# Reading a nanobody interface, one change at a time

The target is a DUF3108 domain-containing protein from a bacterium, and the binder is a nanobody. Every structure here is computed, and every effect on binding comes from a computed score of the interface, with no experiment behind it. Residues are numbered sequentially along each chain, not by an antibody scheme.

Target sequence: MRLAPFVVLSLAGIAQAQQAKFDVLVKGKKAGVATYAVSPYKGSGRLTRLRIVLADGSISESVSKTDATGAAVGSENSVRRGATGSKEVVTYDGRGDATIVRDKGKGVVVPFDRRGSRKDPSETWFRSVKPKPGTWAVFRALDPRKRVWEEVKVSYVGKRGAGNVVRQQRGGLMTVFTLDDAGIPLVIESGDLRMVRR

Starting binder sequence: QVQLQESGGGLVQAGGSLRLSCVASGRNFSGDDFVWFRQAPGKERKFVAAIPGDDTVYAESVKGRFTISRDNAKNTVHLQMNSLKPEDTAVYYCHSYNILTSEEYWGKGTQVTVSS

A model of the two together, with the target as the first chain:
């Protein structure tokens, strides 16, 4: 199971570090647990971490760093099971060009595609007044596995019960986030995966 | 200096019980997630049980026989192992991880041997 790209969507309006724990369900069956944390990063940016421990023995770890505009400035993703595992590190330069390092391999540079913006307009949605239902934003984000820049669309669907529903479309994957008013996830759903806050 | 120390291993007959302890020192570990792994001779290290926060996750092979628990006041994690089988023979390792700092630690392991 791979969760790294979608878990970097963090919309929390952050004055201090916040943490949440989740039951992880796969095809409706409890398969593990996850720990989520978000904290300020260099002022108004965000550092988001997610660790997923599954009953099959896999451990996934994701770190995502964004600047004040919501643009990615770095990420680390690892998966391990027993003694075997993999790690992927992405860094960005001032032009937005990405360098991808897998394990101890050579860095691969993926130039930023300047036909779009790396700034994420949805970054502000939970720092103050939420937008009207149906509001959406688009930006460009790297898919490090495919080594391509892709469009990410984020839509504020509105409130359902106590949660704020946000949809993310990225590279053919739809992820639905149900967030509390501070922007911390209550439920995350993507394909067969469902994470529910405890 | 941060340290994890396992104890409670030993030799036991099949059907018996053992209780492993992992004592963490050098800081407060109440915010950490803990995992027990085991490694049989000639095999890769395998997941046994985890206690991220206060929730629990078990490998299928140990469900219903093993129980993981923690005592945050003593920075200690336990693995109660009941109905032991010879295939449970392994070195058992304690692993800790803090989501806010990304710090992780491993203990040196404790041997469990289950005889027929």
């Amino acid at each position: 199971m791979r969760l790294a790209p979608f878990v970097v969507l963090s919309l929390a309006g952050i004055a201090q570090a916040q943490q949440a724990k989740f039951d992880v369900l796969v095809k409706g069956k409890k398969a593990g647990v996850a720990t989520y944390a978000v904290s300020p990063y260099k002022g108004s940016g965000r550092l988001t971490r997610l660790r997923i421990v599954l009953a099959d023995g896999s451990i996934s770890e994701s770190v995502s760093k964004t600047d004040a505009t919501g643009a990615a400035v770095g990420s680390e993703n690892s998966v391990r099971r027993g003694a075997t595992g993999s790690k992927e590190v992405v860094t960005y330069d001032g032009r937005g060009d990405a360098t991808i390092v897998r394990d101890k391999g050579k860095g691969v540079v993926v130039p930023f595609d300047r036909r779009g913006s790396r700034k994420d307009p949805s970054e502000t949605w939970f720092r103050s007044v939420k937008p009207k239902p149906g509001t959406w934003a688009v930006f460009r984000a790297l898919d490090p596995r495919k080594r391509v820049w892709e469009e990410v669309k984020v839509s504020y669907v509105g409130k359902r019960g106590a949660g704020n529903v946000v949809r993310q479309q990225r590279g053919g994957l739809m992820t639905v986030f149900t967030l509390d008013d501070a922007g911390i996830p209550l439920v995350i759903e993507s394909g067969d995966l469902r994470m529910v806050r405890r | 200096q941060v340290q994890l120390q396992e104890s409670g291993g030993g030799l036991v007959q099949a059907g018996g019980s053992l209780r492993l302890s992992c004592v963490a020192s050098g800081r407060n570990f109440s915010g950490d997630d803990f995992v027990w792994f085991r490694q049989a001779p000639g095999k890769e290290r395998k997941f046994v049980a985890a206690i991220p926060g206060d929730d629990t996750v078990y490998a299928e092979s140990v469900k219903g026989r093993f129980t993981i628990s923690r005592d945050n006041a003593k920075n200690t994690v336990h693995l109660q192992m009941n109905s032991l089988k010879p295939e449970d023979t392994a070195v058992y390792y304690c692993h800790s991880y803090n989501i806010l700092t990304s710090e992780e630690y491993w203990g040196k392991g404790t041997q469990v041997t289950v005889s027929s």

## 1. p.Asp54Glu + p.Ser102Gly

The first variant alters two loops of the binder. Asp54, in CDR2, has no steady contact with the target. Ser102, in CDR3, hydrogen-bonds to the target's Arg49.

In this model, p.Asp54Glu + p.Ser102Gly appears to leave the binder much better at binding the target. The variant becomes the running best.

Glu54 still finds no steady partner, and Gly102 has only a slight contact with Arg49. The backbone of the binder's neighbouring Thr101 now hydrogen-bonds to Arg49 instead. In CDR2, Asp55 gives up its salt bridge with the target's Lys30, but it also no longer sits close to the like-charged Asp23. Relief of that repulsion may help, though these contacts hardly explain so large a gain, and the two changes cannot be separated.

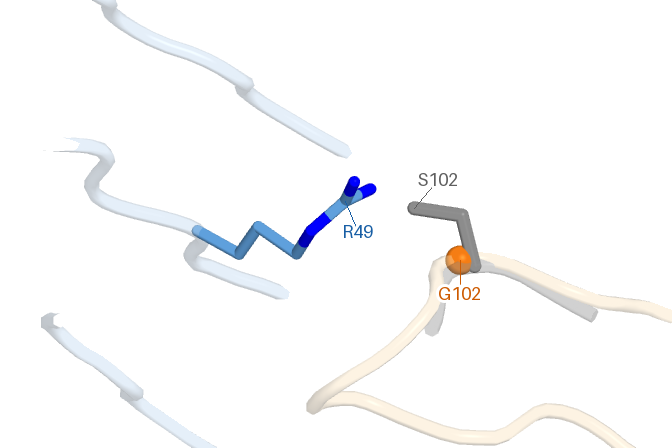
Close-up of p.Ser102Gly, with the old side chain in gray, the new residue in orange and the target's Arg49 in blue. In every panel, a dashed line is a polar contact in that particular model; the text goes by what most predictions agree on, which may be fewer bonds.

## 2. p.His95Phe + p.Ile99Val

Both changes fall in CDR3. His95 hydrogen-bonds to the target's Arg51 and Arg80. Ile99 lies against Gln19, Thr35, Ala37 and Arg49 of the target.

If we introduce p.His95Phe + p.Ile99Val, what we will see, according to the prediction, is much looser binding. The running best stays as it was.

The model cannot place this variant reliably, so there are no new contacts to read. One plausible reason is that the side chain of Phe95 cannot form hydrogen bonds as His95 does. Val99 is also smaller than Ile99, and the pair does not tell us which change matters more.

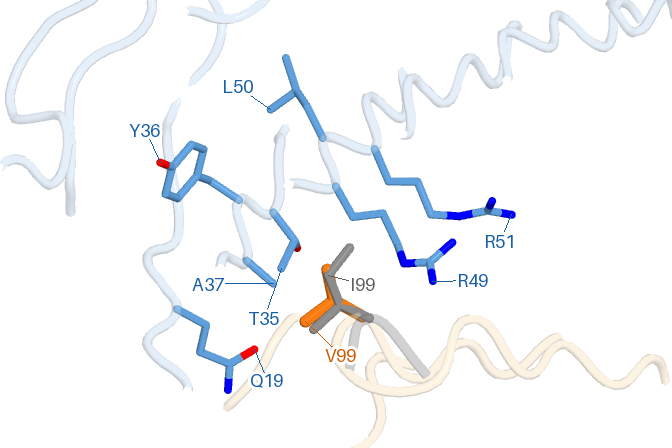
Close-up of p.Ile99Val, with the target's Gln19, Thr35, Tyr36, Ala37, Arg49, Leu50 and Arg51.

## 3. p.Val35Glu + p.Asp55His

Val35, in CDR1, makes only slight contact with the target's Arg51 and Ile59. Asp55, in CDR2, forms a salt bridge with Arg198 and rests against Val33 and Arg198.

Under p.Val35Glu + p.Asp55His, predicted affinity for the target goes up. The variant is the new running best.

Glu35 now forms a salt bridge with Arg51, as opposite charges would favor. His55 reaches more of the target, touching Lys21, Phe22, Val33 and Arg198 and hydrogen-bonding to Asp23. Elsewhere on the binder, the side chain of Glu44 bonds to the backbone of the target's Ala83, and the backbone of Thr56 bonds to Lys30. Arg45 loses Gly82, and Tyr97 loses Glu61. The two changes arrive together, so neither can claim the gain yet.

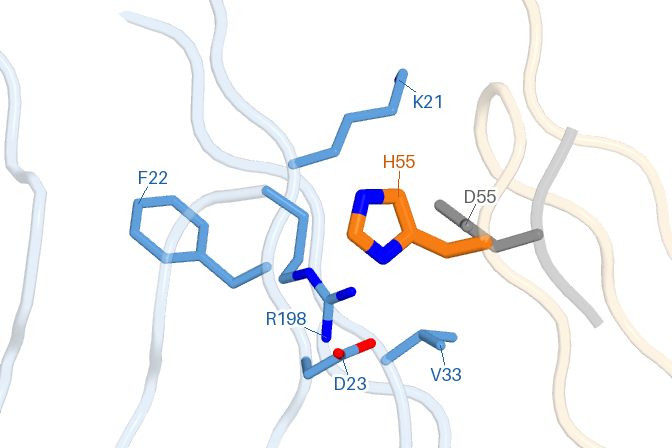
Close-up of p.Asp55His, with the target's Lys21, Phe22, Asp23, Val33 and Arg198.

## 4. p.His55Asp

This single change puts aspartate back at position 55 while Glu35 stays. His55 is the residue that touches Lys21, Phe22, Val33 and Arg198 and hydrogen-bonds to Asp23.

Adding p.His55Asp to the binder should, by the model's estimate, make binding much weaker. It is not carried forward.

Asp55 recovers its salt bridge with Arg198 and stays against Val33, but it loses Lys21, Phe22 and the bond to Asp23. A likely reason is charge: a negative side chain suits a site beside the target's Asp23 poorly, even with Arg198 close by. This isolates the value of His55 in this design, while Glu35's own share remains untested.

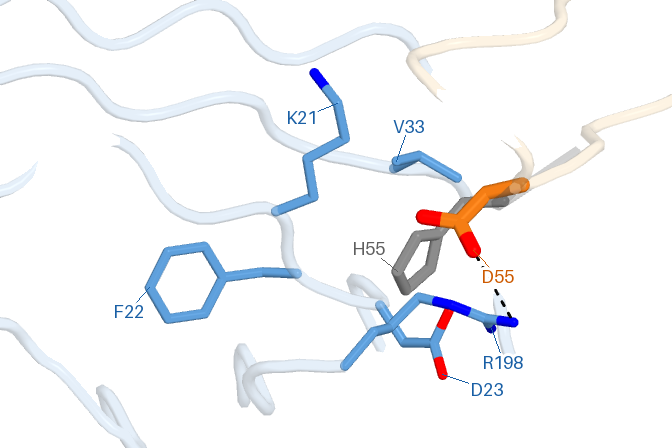
Close-up of p.His55Asp, with the target's Lys21, Phe22, Asp23, Val33 and Arg198.

## 5. p.Ala50Leu

Ala50 sits in CDR2 and makes only slight contact with the target's Val53.

With p.Ala50Leu introduced, the predicted affinity of the binder for the target fell sharply. The running best is unchanged.

No reliable placement emerges for the variant, so its contacts cannot be described. Size is the simplest inference: leucine is much bulkier than alanine, and this spot may have no room for it.

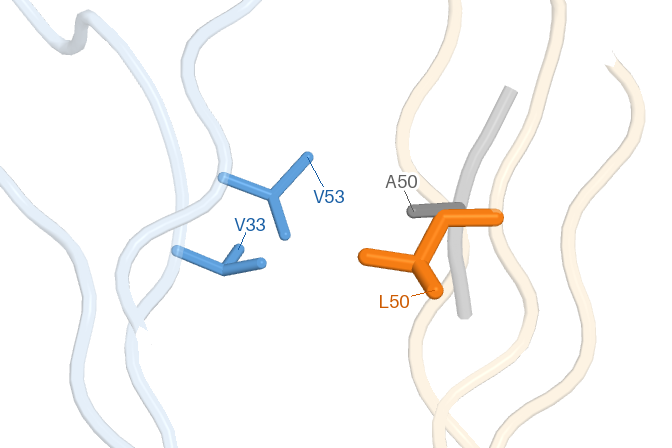
Close-up of p.Ala50Leu, with the target's Val33 and Val53.

## 6. p.Ala50Phe + p.Gly102Asp

Position 50 changes again, this time alongside CDR3. Ala50 has its slight contact with Val53, and Gly102 has a similarly slight one with Arg49.

Flag on p.Ala50Phe + p.Gly102Asp: possible affinity loss, and a large one, by prediction. The running best stands.

Again the model settles on no dependable pose. Phenylalanine is another bulky replacement for Ala50, which fits the idea that this position is short of space. Asp102 was not tried alone, so its part is unknown.

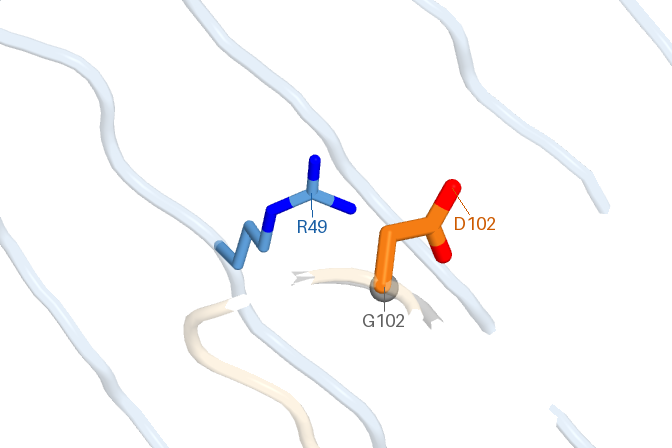
Close-up of p.Gly102Asp, laid onto the earlier design's pose, with the target's Arg49.

## 7. p.His55Asp + p.Ile99Met

Here aspartate at position 55 is paired with a change in CDR3. His55 has the contacts described above, including its bond to Asp23, and Ile99 lies against Gln19, Thr35, Ala37 and Arg49.

In this model, p.His55Asp + p.Ile99Met appears to leave the binder much worse at binding the target. Neither change is kept.

Asp55 again has Arg198 and Val33 but not Lys21, Phe22 or Asp23. Met99 keeps Thr35, Ala37 and Arg49, adds Arg51 and a backbone hydrogen bond to Arg49, and loses Gln19. The binder's Asp33 loses its hydrogen bond to Thr35, and Glu44 loses Ala83. Since p.His55Asp alone is already predicted to be very costly, it may account for the result, leaving Met99 unjudged.

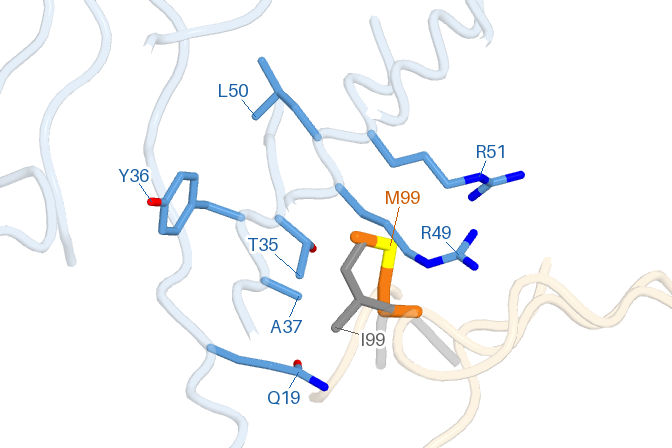
Close-up of p.Ile99Met, with the target's Gln19, Thr35, Tyr36, Ala37, Arg49, Leu50 and Arg51.

## 8. p.Gly53Ala + p.Gly102Trp

Two glycines are replaced. Gly53, in CDR2, makes slight contact with the target's Lys21, and Gly102, in CDR3, makes slight contact with Arg49.

If we introduce p.Gly53Ala + p.Gly102Trp, what we will see is much looser binding, as the model predicts it. The running best remains in place.

The variant has no trustworthy modelled pose, so contacts offer no explanation. Both changes add bulk, one a little and the other a great deal, but whether either is responsible stays open.

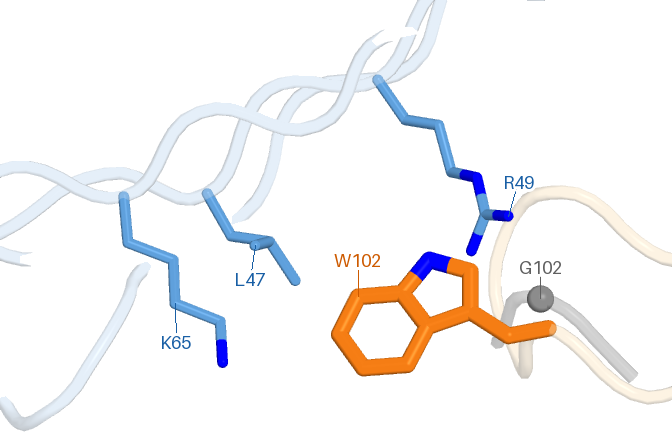
Close-up of p.Gly102Trp, with the target's Leu47, Arg49 and Lys65.

## 9. p.His55Asp + p.Ile99Phe

The same two positions as in variant 7 change, now with an aromatic residue at 99. His55 holds its place around Lys21, Asp23 and Arg198, and Ile99 lies against Gln19, Thr35, Ala37 and Arg49.

Under p.His55Asp + p.Ile99Phe, predicted affinity for the target goes down by a large margin. The running best does not change.

This time the model gives no dependable placement at all. Asp55 may again be enough to explain the loss, so we cannot say how Phe99 would fare beside His55.

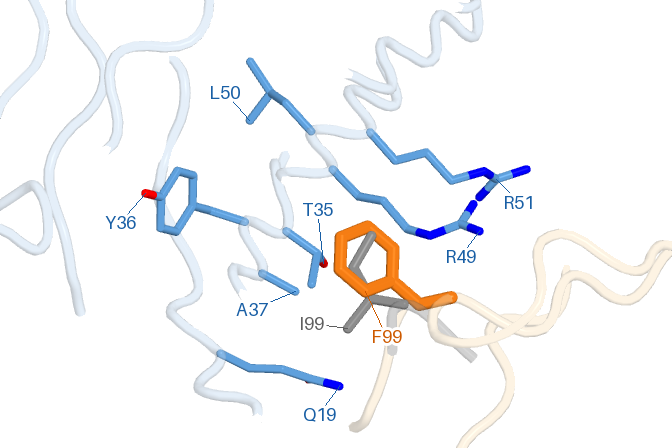
Close-up of p.Ile99Phe, with the target's Gln19, Thr35, Tyr36, Ala37, Arg49, Leu50 and Arg51.

## 10. p.His55Asp + p.Ile99Leu

Leucine is the closest relative of isoleucine, with the same atoms branched differently. The contacts at stake are those of His55 and Ile99 in the running best, as in the previous variant.

Adding p.His55Asp + p.Ile99Leu to the binder should make binding much weaker, on the model's reckoning. Both changes are dropped.

The pose is once more too uncertain to read. Asp55 is the shared element and a sufficient suspect, so the result says little about Leu99 itself.

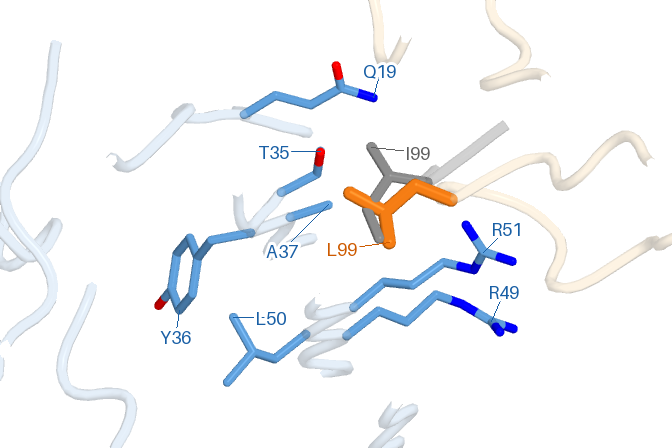
Close-up of p.Ile99Leu, with the target's Gln19, Thr35, Tyr36, Ala37, Arg49, Leu50 and Arg51.

## 11. p.His55Trp + p.Gly102Val

Position 55 now receives a large aromatic residue in place of His55, with its bond to Asp23 and its contacts with Lys21, Phe22, Val33 and Arg198. Gly102 has its slight contact with Arg49.

With p.His55Trp + p.Gly102Val introduced, the predicted affinity of the binder for the target fell steeply. The running best holds.

Trp55 touches only Lys21 and Arg198. Val102 rests against Arg49, but the backbone bond from Thr101 to Arg49 disappears, and Ile99 trades Gln19 for Tyr36. Tryptophan may simply be too large to settle where histidine does, although Val102 could also contribute.

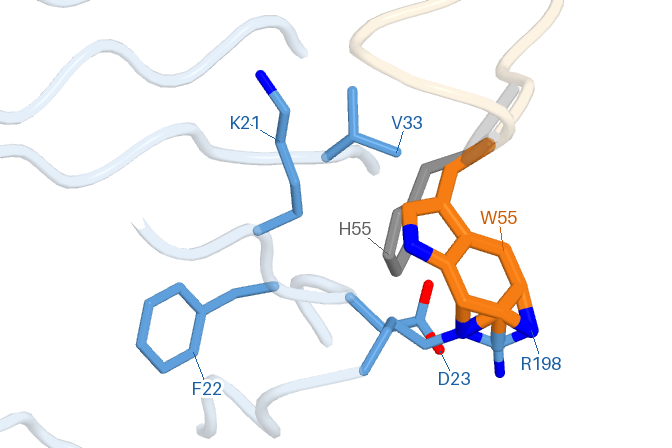
Close-up of p.His55Trp, with the target's Lys21, Phe22, Asp23, Val33 and Arg198.

## 12. p.Thr101Ser

Thr101, in CDR3, meets the target through its backbone, which hydrogen-bonds to Arg49.

Flag on p.Thr101Ser: possible no-op for affinity, as predicted. The running best is retained.

Ser101 has only slight contact with Arg49. Meanwhile His55 gains contact with Asp23, including a side-chain bond to its backbone, and Glu44 no longer rests against Ala83. Serine and threonine are both small and carry a hydroxyl group, which may be why so little changes overall.

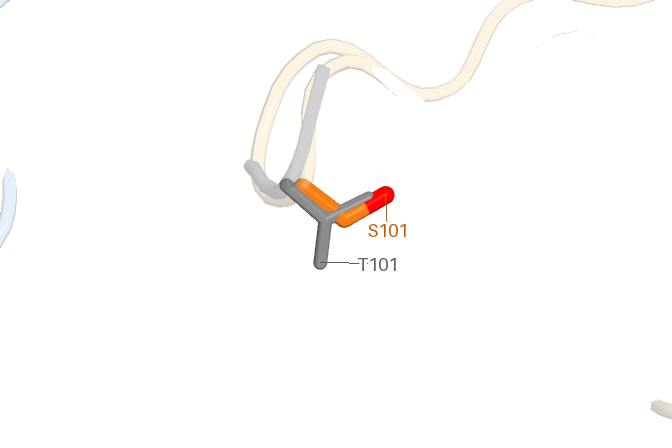
Close-up of p.Thr101Ser, where no target residue is close enough to be drawn.

## 13. p.Pro52Ala

Pro52, in CDR2, lies against the target's Val33.

In this model, p.Pro52Ala appears to leave the binder better at binding the target. It becomes the running best, and as a single change it earns the predicted gain itself.

Ala52 touches Lys21 as well as Val33. Around it, the backbone of Gly31 bonds to Lys21, and the side chain of His55 bonds to the backbone of Lys21 and rests against Asp23. Glu44 loses its contact with Ala83. The smaller alanine may let the binder sit more closely around Lys21.

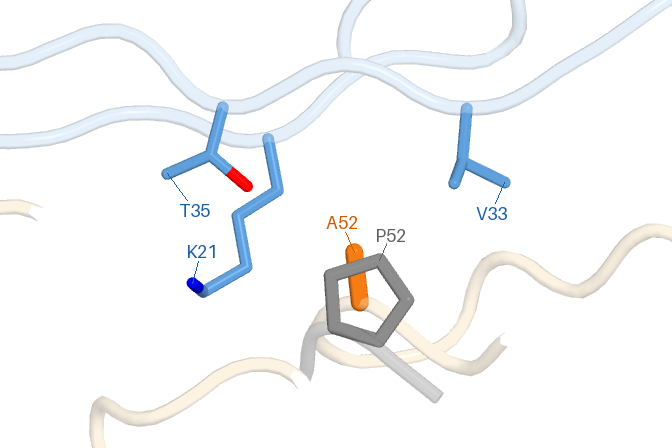
Close-up of p.Pro52Ala, with the target's Lys21, Val33 and Thr35.

## 14. p.Tyr58Asp + p.Gly102Phe

Tyr58, in CDR2, has slight contact with the target's Ala55, and Gly102 has slight contact with Arg49.

If we introduce p.Tyr58Asp + p.Gly102Phe, what we will see is steady binding, in the model's view. The running best stays.

Asp58 touches Ala55 as lightly as before. Phe102 covers Arg49 and Val63, while Ile99 gains Tyr36, Leu50 and a backbone bond to Arg49 but loses Gln19. Glu104 loses its salt bridge with Arg80. New contacts and lost ones may roughly cancel.

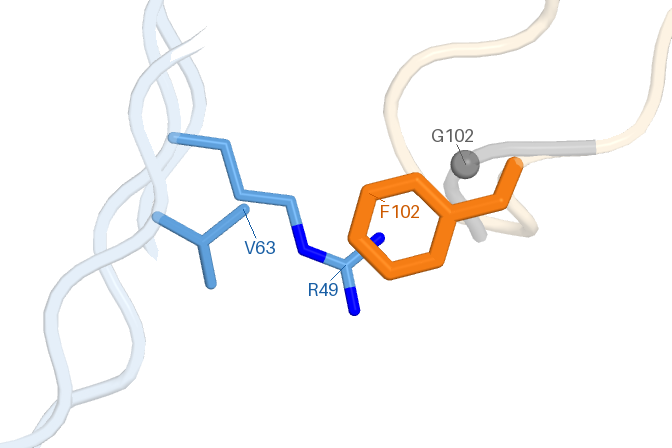
Close-up of p.Gly102Phe, with the target's Arg49 and Val63.

## 15. p.Asp33Phe + p.Tyr97Val

Asp33, in CDR1, forms a salt bridge with the target's Lys21 and a hydrogen bond to Thr35. Tyr97, in CDR3, rests against Arg51.

Under p.Asp33Phe + p.Tyr97Val, predicted affinity for the target goes down. The running best is kept.

Phe33 lies against Val33, Thr35, Arg51 and Val53, and Val97 still meets Arg51. The backbone of Leu100 gains a bond to Arg49, but Gly31 loses its bond to Lys21, Phe47 loses Ala55 and Ala52 loses Val33. Phenylalanine has no charge to offer Lys21, which may outweigh its added contacts. The part played by Val97 is not isolated.

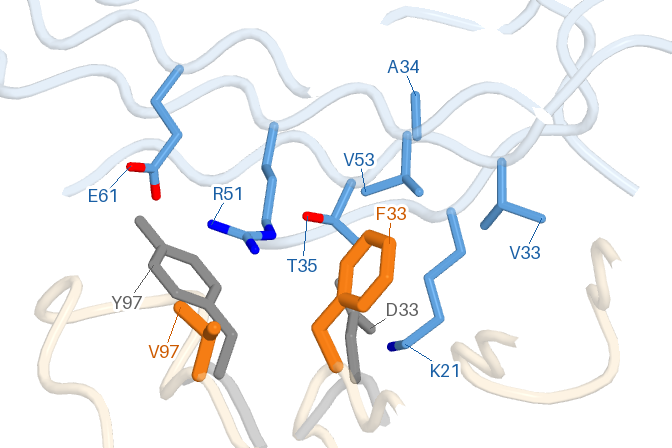
Close-up of p.Asp33Phe + p.Tyr97Val, with the target's Lys21, Val33, Ala34, Thr35, Arg51, Val53 and Glu61.

## 16. p.Gly102Gln + p.Glu104Gln

Both changes are in CDR3. Gly102 has its slight contact with Arg49, and Glu104 forms a salt bridge with the target's Arg80.

Adding p.Gly102Gln + p.Glu104Gln to the binder should make binding no different, so far as the model can tell. The running best is not replaced.

Gln102 hydrogen-bonds to Arg49 and rests against it. Gln104, which is neutral, has no steady contact with the target. The gain at one position may offset the loss at the other.

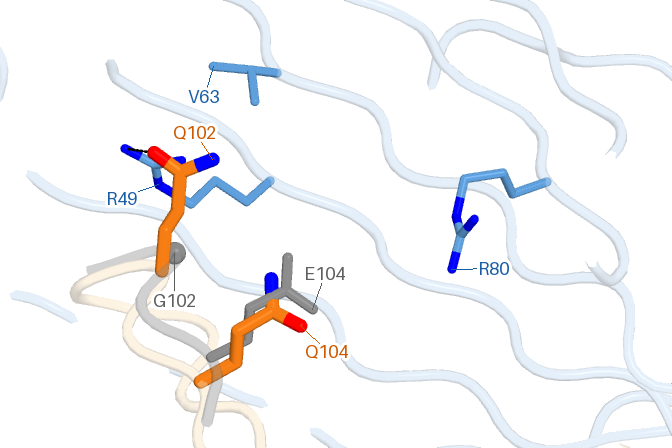
Close-up of p.Gly102Gln + p.Glu104Gln, with the target's Arg49, Val63 and Arg80.

## The overall best design

The best design is the one reached with p.Pro52Ala. Relative to the start it carries p.Val35Glu + p.Pro52Ala + p.Asp54Glu + p.Asp55His + p.Ser102Gly, and its predicted binding is far better.

Final binder sequence: QVQLQESGGGLVQAGGSLRLSCVASGRNFSGDDFEWFRQAPGKERKFVAAIAGEHTVYAESVKGRFTISRDNAKNTVHLQMNSLKPEDTAVYYCHSYNILTGEEYWGKGTQVTVSS

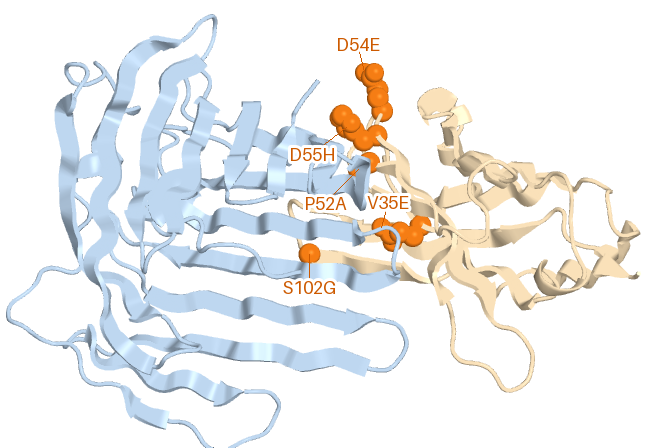
The whole final complex, with the target in pale blue, the binder in pale orange and the side chains that differ from the start as orange spheres.

## What this target wants from a binder

The target's face is rich in positive charge, and the predictions favor meeting it with well-placed acids. Asp33 opposite Lys21 and Glu35 opposite Arg51 fit this rule, though both were tested only alongside other changes. Glu104 pairs with Arg80, yet that salt bridge looks dispensable when position 102 gains contacts.

Position 55 is the exception. Beside the target's Asp23, the predictions clearly favor histidine over aspartate, and tryptophan fares badly in its one pairing.

In CDR2, small residues are favored at 50 and 52. Leucine at 50 is predicted to be very costly, and alanine at 52 improves on proline.

In CDR3, Ile99 offers a greasy side chain to Thr35, Ala37 and the neighbouring residues. It is sensible to keep, but none of its replacements was tried alone. The same caution applies to His95, which bonds to Arg51 and Arg80. Position 102 tolerates phenylalanine or glutamine in some company, while position 101 accepts serine.

The predictions therefore favor matching charge residue by residue, keeping CDR2 slim where it meets the target, and avoiding an acid next to Asp23.